# Designing a minibinder for protocadherin gamma-A6

The target is a cadherin domain of human protocadherin gamma-A6.

Target sequence: TQPVYRVSVPENLPVGTPVLAVTATDQDEGVHGEVTYSFVKITEKISQIFCLNVLTGEISTSANLDYEDSSFYELGVEARDGPGLRDRAKVLITILDVNDNVPEV

Starting binder sequence: GPSLAAMARAALRALRRRDVRAFRRLLERYRPSPEEAYPLAQQVQARAGVRSEEGRRRLVRLKRELFRASERGDPRIFDLLVEFFRVAVRYMQ

Here is the predicted structure of the unmutated complex.
């Protein structure tokens, strides 16, 4: 079974802000393995908007979010434990429409 | 060959020292696959913490080129990766 991460973020999130972290769980881990994280089957658009930390699994923004451009993203993330083991997760990101009109009074 | 994690840590050491030549030597020695090259760029971007608009625009443009190069197996992917690293060094705090 593939885990699914769900998060909602406002469209005005500053660039570089963490969105969530994906964490591989390994019940057989007696010694910490070298777990690395990578995107799977991402589009060019997603590659420009999101950044994934290979060592920590943290996803952050690398470009401004725009609700009118897209209100939803699906990302695939793969965790590898050394040369052989691969686990995948699905990350669902909902972009919240934000009223950015500042009250004039 | 070293694992992706080992290569990522070596790239981070080169980044902390702002040492483009060390990064180039890392790529020449370990010759990451196209599958590994793009995650290395992501690691550099995540750690560099570039805040300026110009630096971010340059990194995003290069990341797009790296993505396209990876999709087609373009042999220039490693030159692009070195340039990505150089830009990150230039604009990191």
């Amino acid at each position: 079974t593939q885990p699914v991460y769900r998060v909602s973020v406002p469209e005005n999130l500053p660039v570089g802000t963490p969105v969530l972290a994906v964490t591989a769980t390994d019940q057989d881990e007696g010694v910490h393995g070298e777990v690395t994280y990578s995107f799977v089957k991402i589009t060019e658009k997603i590659s420009q908007i999101f950044c994934l930390n290979v060592l920590t699994g943290e996803i952050s923004t690398s470009a401004n979010l725009d609700y009118e451009d897209s209100s939803f993203y699906e990302l695939g993330v793969e965790a590898r434990d050394g040369p052989g083991l691969r686990d995948r997760a699905k990350v669902l990101i909902t972009i919240l429409d934000v009223n950015d009109n500042v009250p004039e009074v | 060959g070293p694992s992706l994690a080992a290569m990522a840590r070596a790239a981070l050491r080169a980044l902390r020292r702002r040492d483009v030549r060390a990064f180039r030597r890392l790529l020449e020695r370990y010759r990451p696959s196209p599958e590994e090259a793009y995650p290395l760029a992501q690691q550099v971007q995540a750690r560099a913490g570039v805040r300026s608009e110009e630096g971010r625009r340059r990194l995003v443009r290069l990341k797009r080129e790296l993505f396209r190069a990876s999709e087609r197996g373009d042999p220039r992917i490693f030159d692009l990766l070195v340039e990505f690293f150089r830009v990150a060094v230039r604009y990191m705090q």

All structures and binding effects described here come from computer predictions, not from measurements.

## 1. Q43H/V60L

In the starting binder, Gln43 lies against the target's Val54 and Leu55 and hydrogen-bonds to their backbones, while Val60 touches the target's Gln48.

The modelled interaction gets much stronger, and this variant becomes the baseline. His43 keeps both neighbours and the bond to Val54. Leu60 adds a backbone hydrogen bond to Gln48 and reaches the target's Ser62 and Ala63. The larger side chains may fill the interface better, though their contributions cannot be separated.

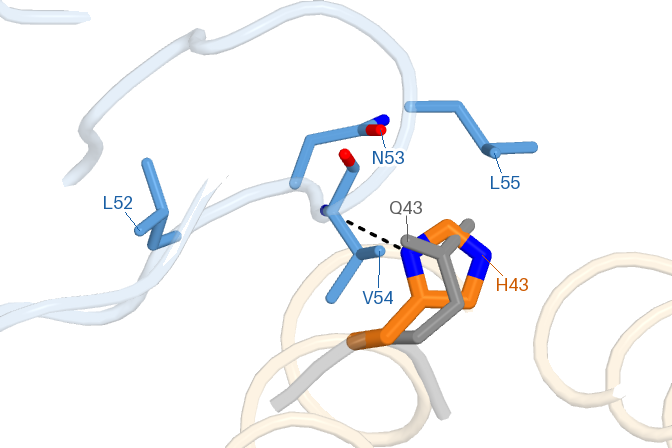
Q43H beside target residues Leu52 to Leu55, with the old side chain in gray, the new one in orange and the target in blue. In every panel, a dashed line is a polar contact in that particular model; the discussion ignores those that don't recur across predictions.

## 2. Y38F/Q45E

Binder Tyr38 touches and hydrogen-bonds to the target's Ser47. Binder Gln45 rests on the target's Cys51.

The modelled interaction is essentially unchanged, so the baseline stays. Phe38 keeps the contact but loses the bond, while Glu45 gains one to the target's Ser62. Either the tyrosine hydroxyl matters little or the changes cancel.

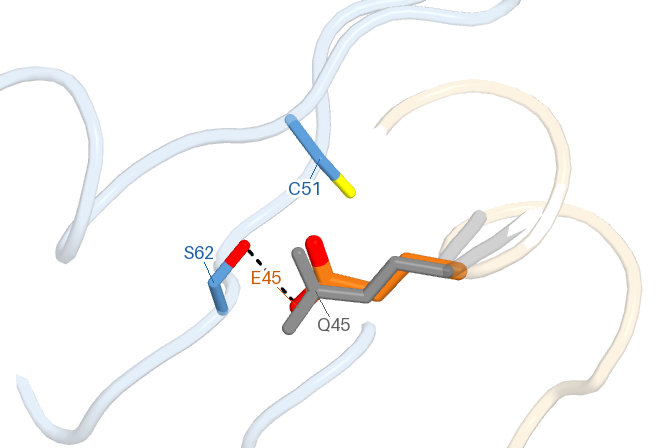
Q45E with the target's Cys51 and Ser62.

## 3. Y38Q/Q42V

Binder Tyr38, the partner of target Ser47, changes along with Gln42, which lies against the target's Phe39.

This pair makes the modelled interaction much weaker and is dropped. Gln38 only grazes the target's Ile42 and Ser47, and Val42 touches Cys51 instead of Phe39. Losing the ring, shortening residue 42, or both may leave this patch poorly filled.

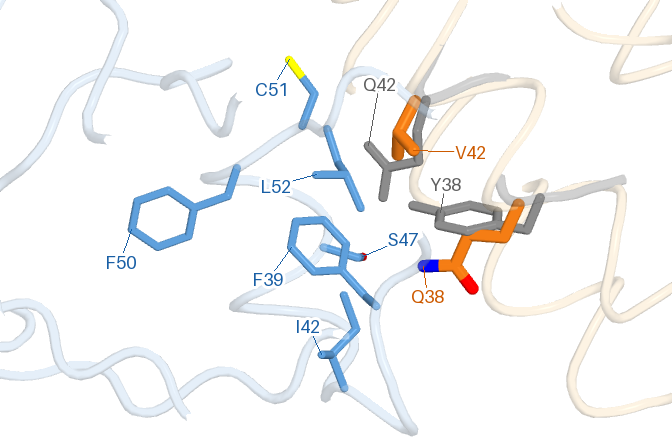
Y38Q and Q42V near the target's Phe39, Ser47 and Cys51.

## 4. Q45H/R56T

Binder Gln45 contacts the target's Cys51, and Arg56 leans on Val15 in a target loop.

The modelled interaction gets stronger, and both substitutions join the baseline. His45 spans the target's Cys51 and Ser62, and binder His43 picks up the target's Asn53. Thr56 makes little contact. The broader reach of the histidine ring is a plausible explanation, but removing the arginine could also help.

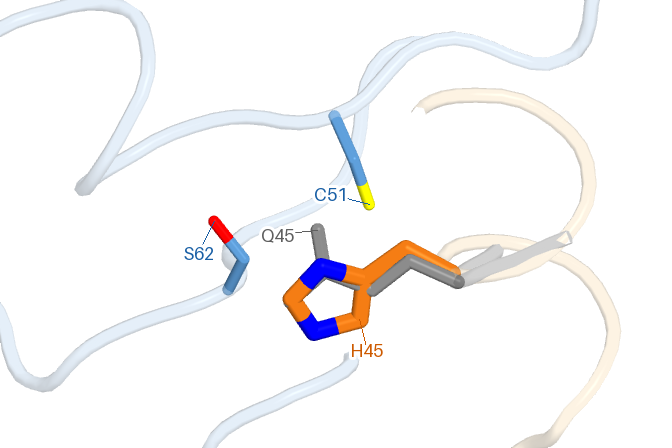
Q45H alongside the target's Cys51 and Ser62.

## 5. P2A/F67S

Binder Pro2 only brushes the target's Gly82, whereas Phe67 covers the target's Ile42, Thr43, Glu44 and Ser47.

A weaker modelled interaction rules this variant out. Ala2 has no lasting contact, Ser67 hardly reaches Glu44, and binder Arg64 loses a salt bridge to that glutamate. Since the proline touched so little, the likelier cause is the loss of the large hydrophobic side chain at 67.

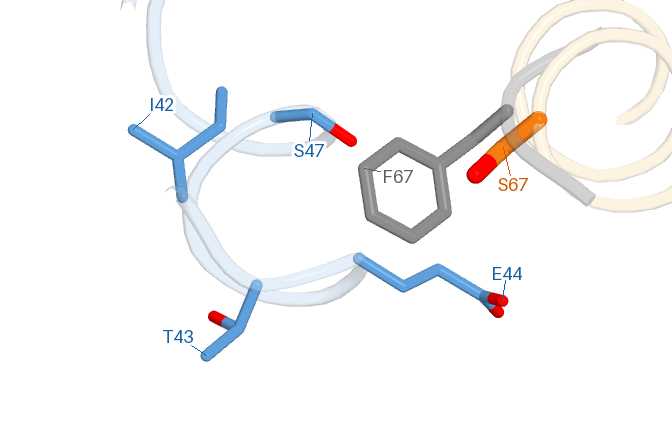
F67S facing the target's Ile42, Thr43, Glu44 and Ser47.

## 6. A8E/L60Y

Binder Ala8 sits against the target's Val54 and Leu55. Leu60 lies by the target's Gln48 and Ala63, with a backbone hydrogen bond to Gln48.

The modelled interaction gets far weaker, and neither substitution is kept. The variant has no reliably predicted placement on the target, so its contacts cannot be read. A charged glutamate may suit the hydrophobic Val54 and Leu55 poorly, and tyrosine may be hard to accommodate at 60.

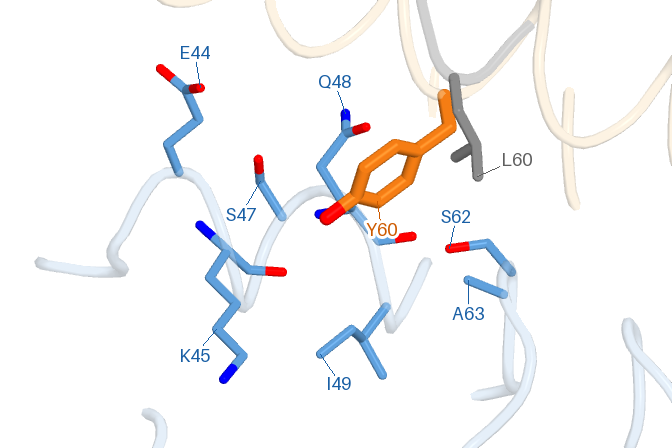
L60Y laid onto the earlier design's pose, near the target's Gln48, Ser62 and Ala63.

## 7. A46Q/R51N

Both binder residues make only light contact: Ala46 with the target's Cys51, Leu52, Asn53 and Ser60, and Arg51 with the target loop from Pro14 to Gly16.

The modelled interaction holds steady, and so does the baseline. Gln46 hydrogen-bonds to the target's Asn53, Glu58 and Ser60, and Asn51 touches Val15. New hydrogen bonds need not bring a gain, perhaps because they merely replace bonds to water.

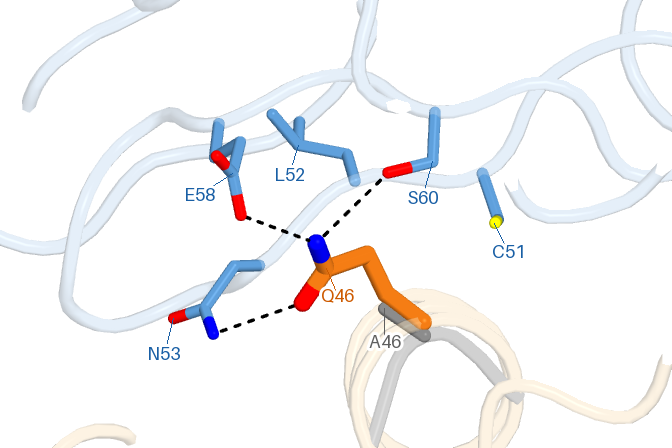
A46Q among the target's Cys51, Leu52, Asn53, Glu58 and Ser60.

## 8. A46F/L60S

Binder Ala46 skims the target strand around Leu52, while Leu60 contacts the target's Gln48 and Ala63.

No clear change in the modelled interaction follows, and the pair is set aside. Phe46 spreads across the target's Cys51 to Asn53 and Glu58 to Ser60, while binder Ser60 makes only faint contact. A gain at 46 could be masking a loss at 60, or both changes could be minor.

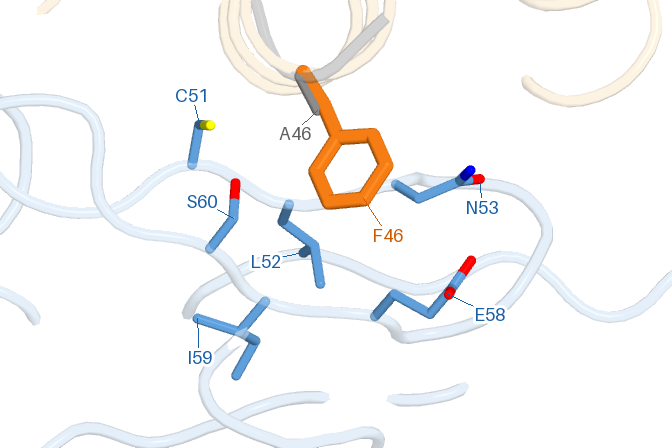
A46F with target residues Cys51 to Asn53 and Glu58 to Ser60.

## 9. H45N/L60F

Binder His45 touches the target's Cys51 and Ser62, and Leu60 sits by the target's Gln48 and Ala63.

The modelled interaction stays about level, leaving the baseline in place. Asn45 keeps only Cys51, while Phe60 reproduces the leucine's contacts. Binder Arg64 loses its bonds to the target's Glu44 and Gln48, but binder Glu35 gains a salt bridge to the target's Arg80. Phenylalanine appears tolerable at 60, at least in this pairing.

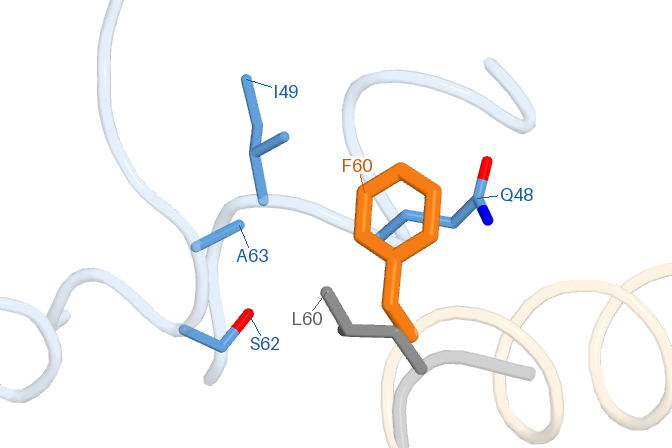
L60F next to the target's Gln48, Ile49, Ser62 and Ala63.

## 10. L4R/R9N

In the binder's first helix, Leu4 rests on the target's Thr36 and Val54, and Arg9 forms a salt bridge with the target's Glu34.

The modelled interaction is neither stronger nor weaker, and the variant is not kept. Arg4 trades Val54 for a hydrogen bond to the target's Ser38, but approaches the like-charged target Arg80. Asn9 gives up the salt bridge and touches the target's Leu55, suggesting that the bridge is dispensable here.

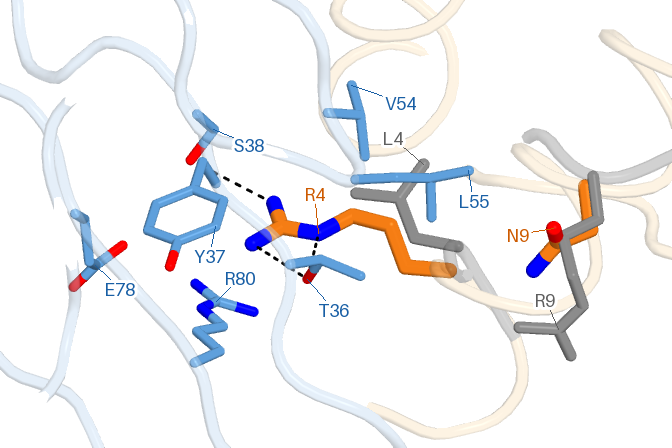
L4R and R9N near the target's Thr36, Ser38, Val54, Leu55 and Arg80.

## 11. L4Y/L60M

Two binder leucines change: Leu4, against the target's Thr36 and Val54, and Leu60, against its Gln48 and Ala63.

Together they make the modelled interaction weaker, so both leucines stay. Tyr4 and Met60 keep the same partners. Binder Arg64 loses its hydrogen bond to Gln48, but that also happened in variant 9 with no net cost. The contacts do not explain this decline.

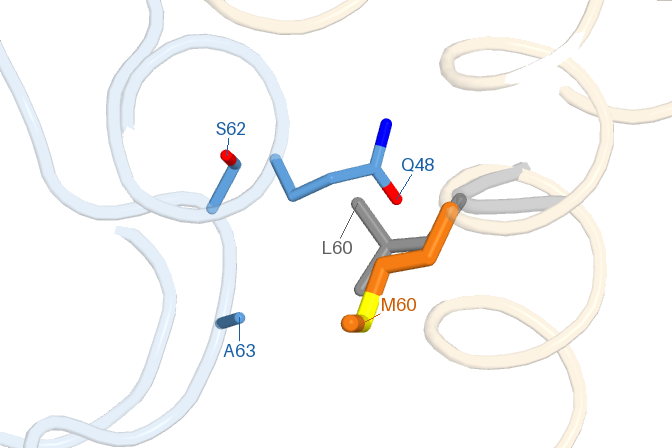
L60M with the target's Gln48, Ser62 and Ala63.

## 12. Q42G/L60F

Binder Gln42 lies against the target's Phe39 and Cys51, and Leu60 against its Gln48 and Ala63.

The modelled interaction weakens sharply, and the pair is discarded. Phe60 retains the leucine's contacts, but Gly42 loses Phe39 and scarcely meets Cys51. Because Phe60 was tolerated in variant 9, suspicion falls on the glycine, which probably leaves a gap and may loosen the helix. Variant 3 also shortened this residue and lost Phe39.

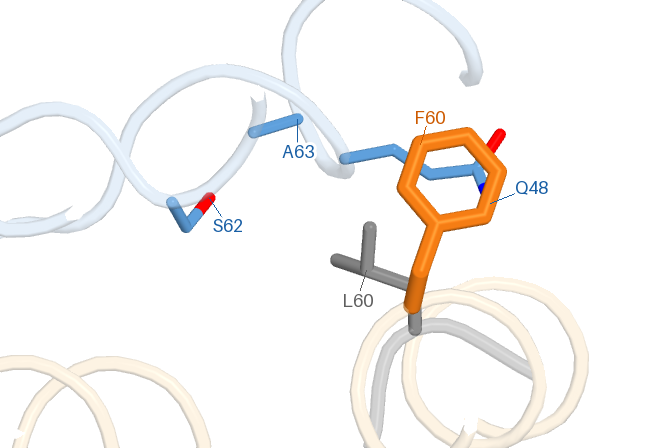
L60F beside the target's Gln48, Ser62 and Ala63.

## 13. H43F/L60F

Binder His43 touches the target's Asn53, Val54 and Leu55 and hydrogen-bonds to the Val54 backbone. Leu60, by the target's Gln48 and Ala63, again becomes phenylalanine.

The result is a much weaker modelled interaction, and the baseline stands. Phe60 keeps the leucine's contacts. Phe43 keeps its neighbours too, but its ring cannot form the hydrogen bond that both glutamine and histidine made. That bond may well matter, although binder Gln42 also loses the target's Phe39.

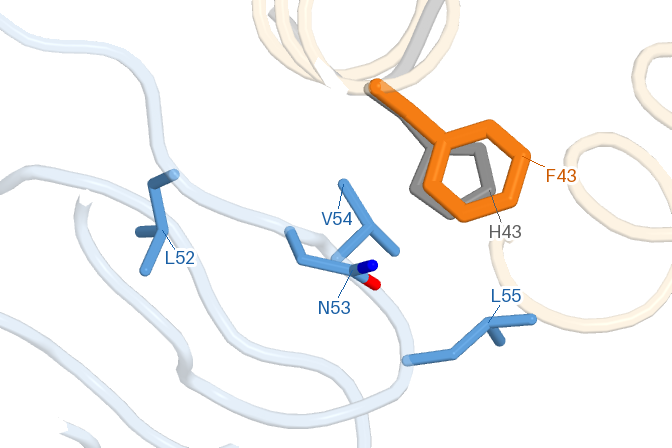
H43F against the target's Leu52, Asn53, Val54 and Leu55.

## 14. R9Y/K63R

Binder Arg9 pairs with the target's Glu34, and Lys63 hydrogen-bonds to the backbone of the target's Ser47 and Phe50.

The modelled interaction gets weaker, and neither change carries forward. Tyr9 swaps the salt bridge for contact with the target's Leu55, as Asn9 did without net harm. Arg63 keeps the backbone bonds and adds a bond to the target's Ser62, but binder Gln42 loses Cys51 and His43 loses Asn53. Either bulkier residue could be nudging the binder out of place.

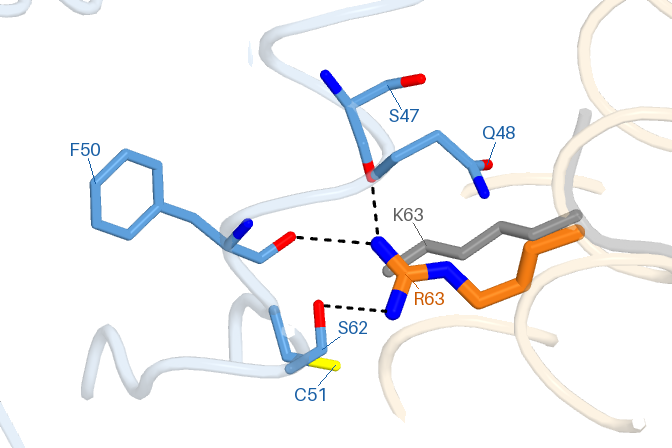
K63R near the target's Ser47, Phe50 and Ser62.

## 15. L60Y/F67M

Binder Leu60 contacts the target's Gln48 and Ala63, while Phe67 covers its Ile42, Thr43, Glu44 and Ser47.

This variant is rejected because the modelled interaction becomes far weaker. Tyr60 gains a hydrogen bond to Gln48 but loses Ala63, and Met67 retains only Thr43 and Glu44. Tyr60 also appeared in the large drop of variant 6, which casts suspicion on it, though Met67 may contribute.

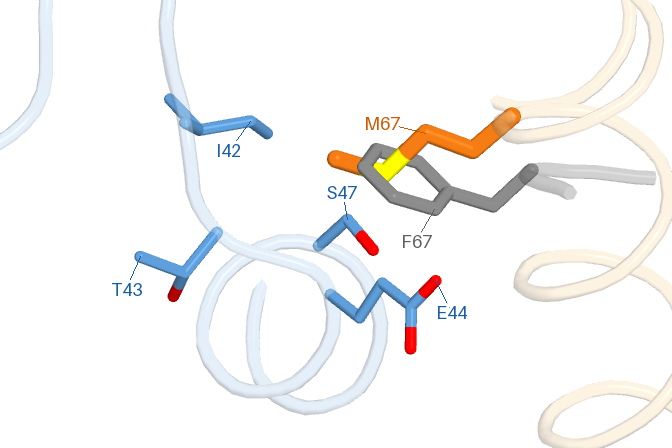
F67M with the target's Ile42, Thr43, Glu44 and Ser47.

## 16. P39K/R47L

Binder Pro39 touches the target's Ser38, and Arg47 just grazes the target's Asn53.

The modelled interaction gets stronger, making this variant the baseline. Lys39 and Leu47 have much the same contacts as before, so the reason is unclear. Elsewhere, binder Ala46 settles against the target's Leu52 and Asn53, and Arg9 reaches Leu55. Replacing a proline within a helix may let that helix seat better.

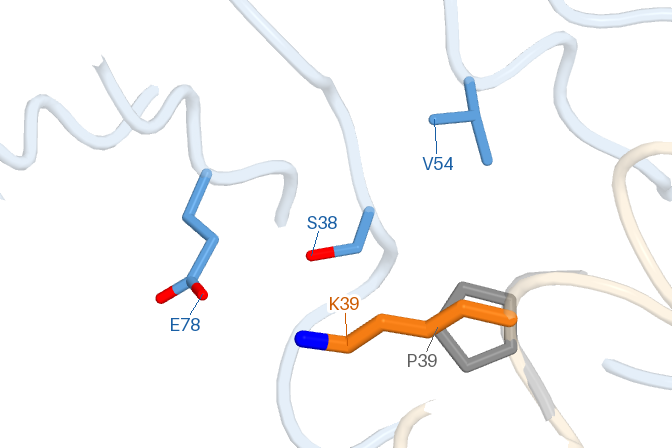
P39K near the target's Ser38, Val54 and Glu78.

## 17. R51H/F67M

Binder Arg51 now hydrogen-bonds to the backbone of the target's Val15. Phe67 still covers the target's Ile42, Thr43, Glu44 and Ser47.

The modelled interaction remains about the same, and the baseline is retained. His51 touches Val15 without the bond, and Met67 keeps every partner except Ser47. Methionine seems an adequate stand-in here, which points further toward Tyr60 as the problem in variant 15.

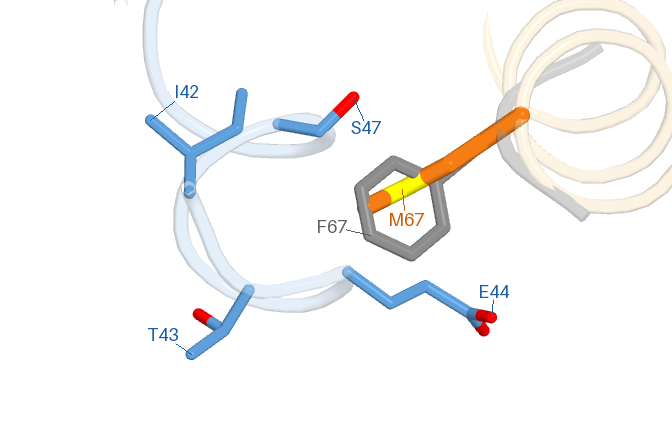
F67M facing the target's Ile42, Thr43, Glu44 and Ser47.

## What this target wants from a binder

The best design is variant 16, which carries P39K/Q43H/Q45H/R47L/R56T/V60L. Its modelled interaction is much stronger than the starting binder's, and its interface is predicted with confidence.

Final binder sequence: GPSLAAMARAALRALRRRDVRAFRRLLERYRPSPEEAYKLAQHVHALAGVRSEEGTRRLLRLKRELFRASERGDPRIFDLLVEFFRVAVRYMQ

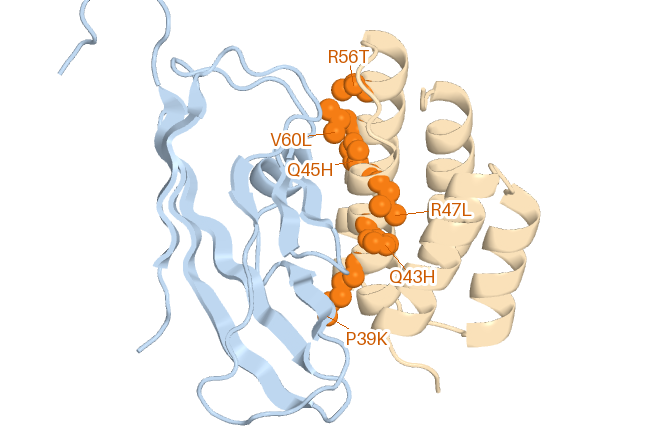
The final complex, with the target in pale blue, the binder in pale orange and side chains that differ from the start as orange spheres.

Substitutions were always tested in pairs, so preferences at single positions are inferences. In the binder's third helix, the predictions favor a side chain at 42 long enough to reach the target's Phe39, as glutamine does, and histidine at 43, which can both lie against Asn53 to Leu55 and hydrogen-bond to the Val54 backbone. They also lean toward an aromatic ring at 38 near the target's Ser47, histidine at 45 by Cys51 and Ser62, and the Lys39/Leu47 pair.

In the fourth helix, they favor leucine at 60 against the target's Gln48 and Ala63, lysine at 63 bonding to the Ser47 and Phe50 backbone, and a large hydrophobic residue at 67 over Ile42 to Glu44. Binder Arg64 and Arg68 also meet Glu44 but were never substituted. In the first helix, Leu4 and the small Ala8 appear to suit the hydrophobic patch at the target's Val54.

The predictions most strongly disfavor variants with valine or glycine at 42, phenylalanine at 43, tyrosine at 60 or glutamate at 8, and they also count against serine at 67. Position 46 accepts larger residues, but their extra contacts brought no predicted gain in the pairs tried.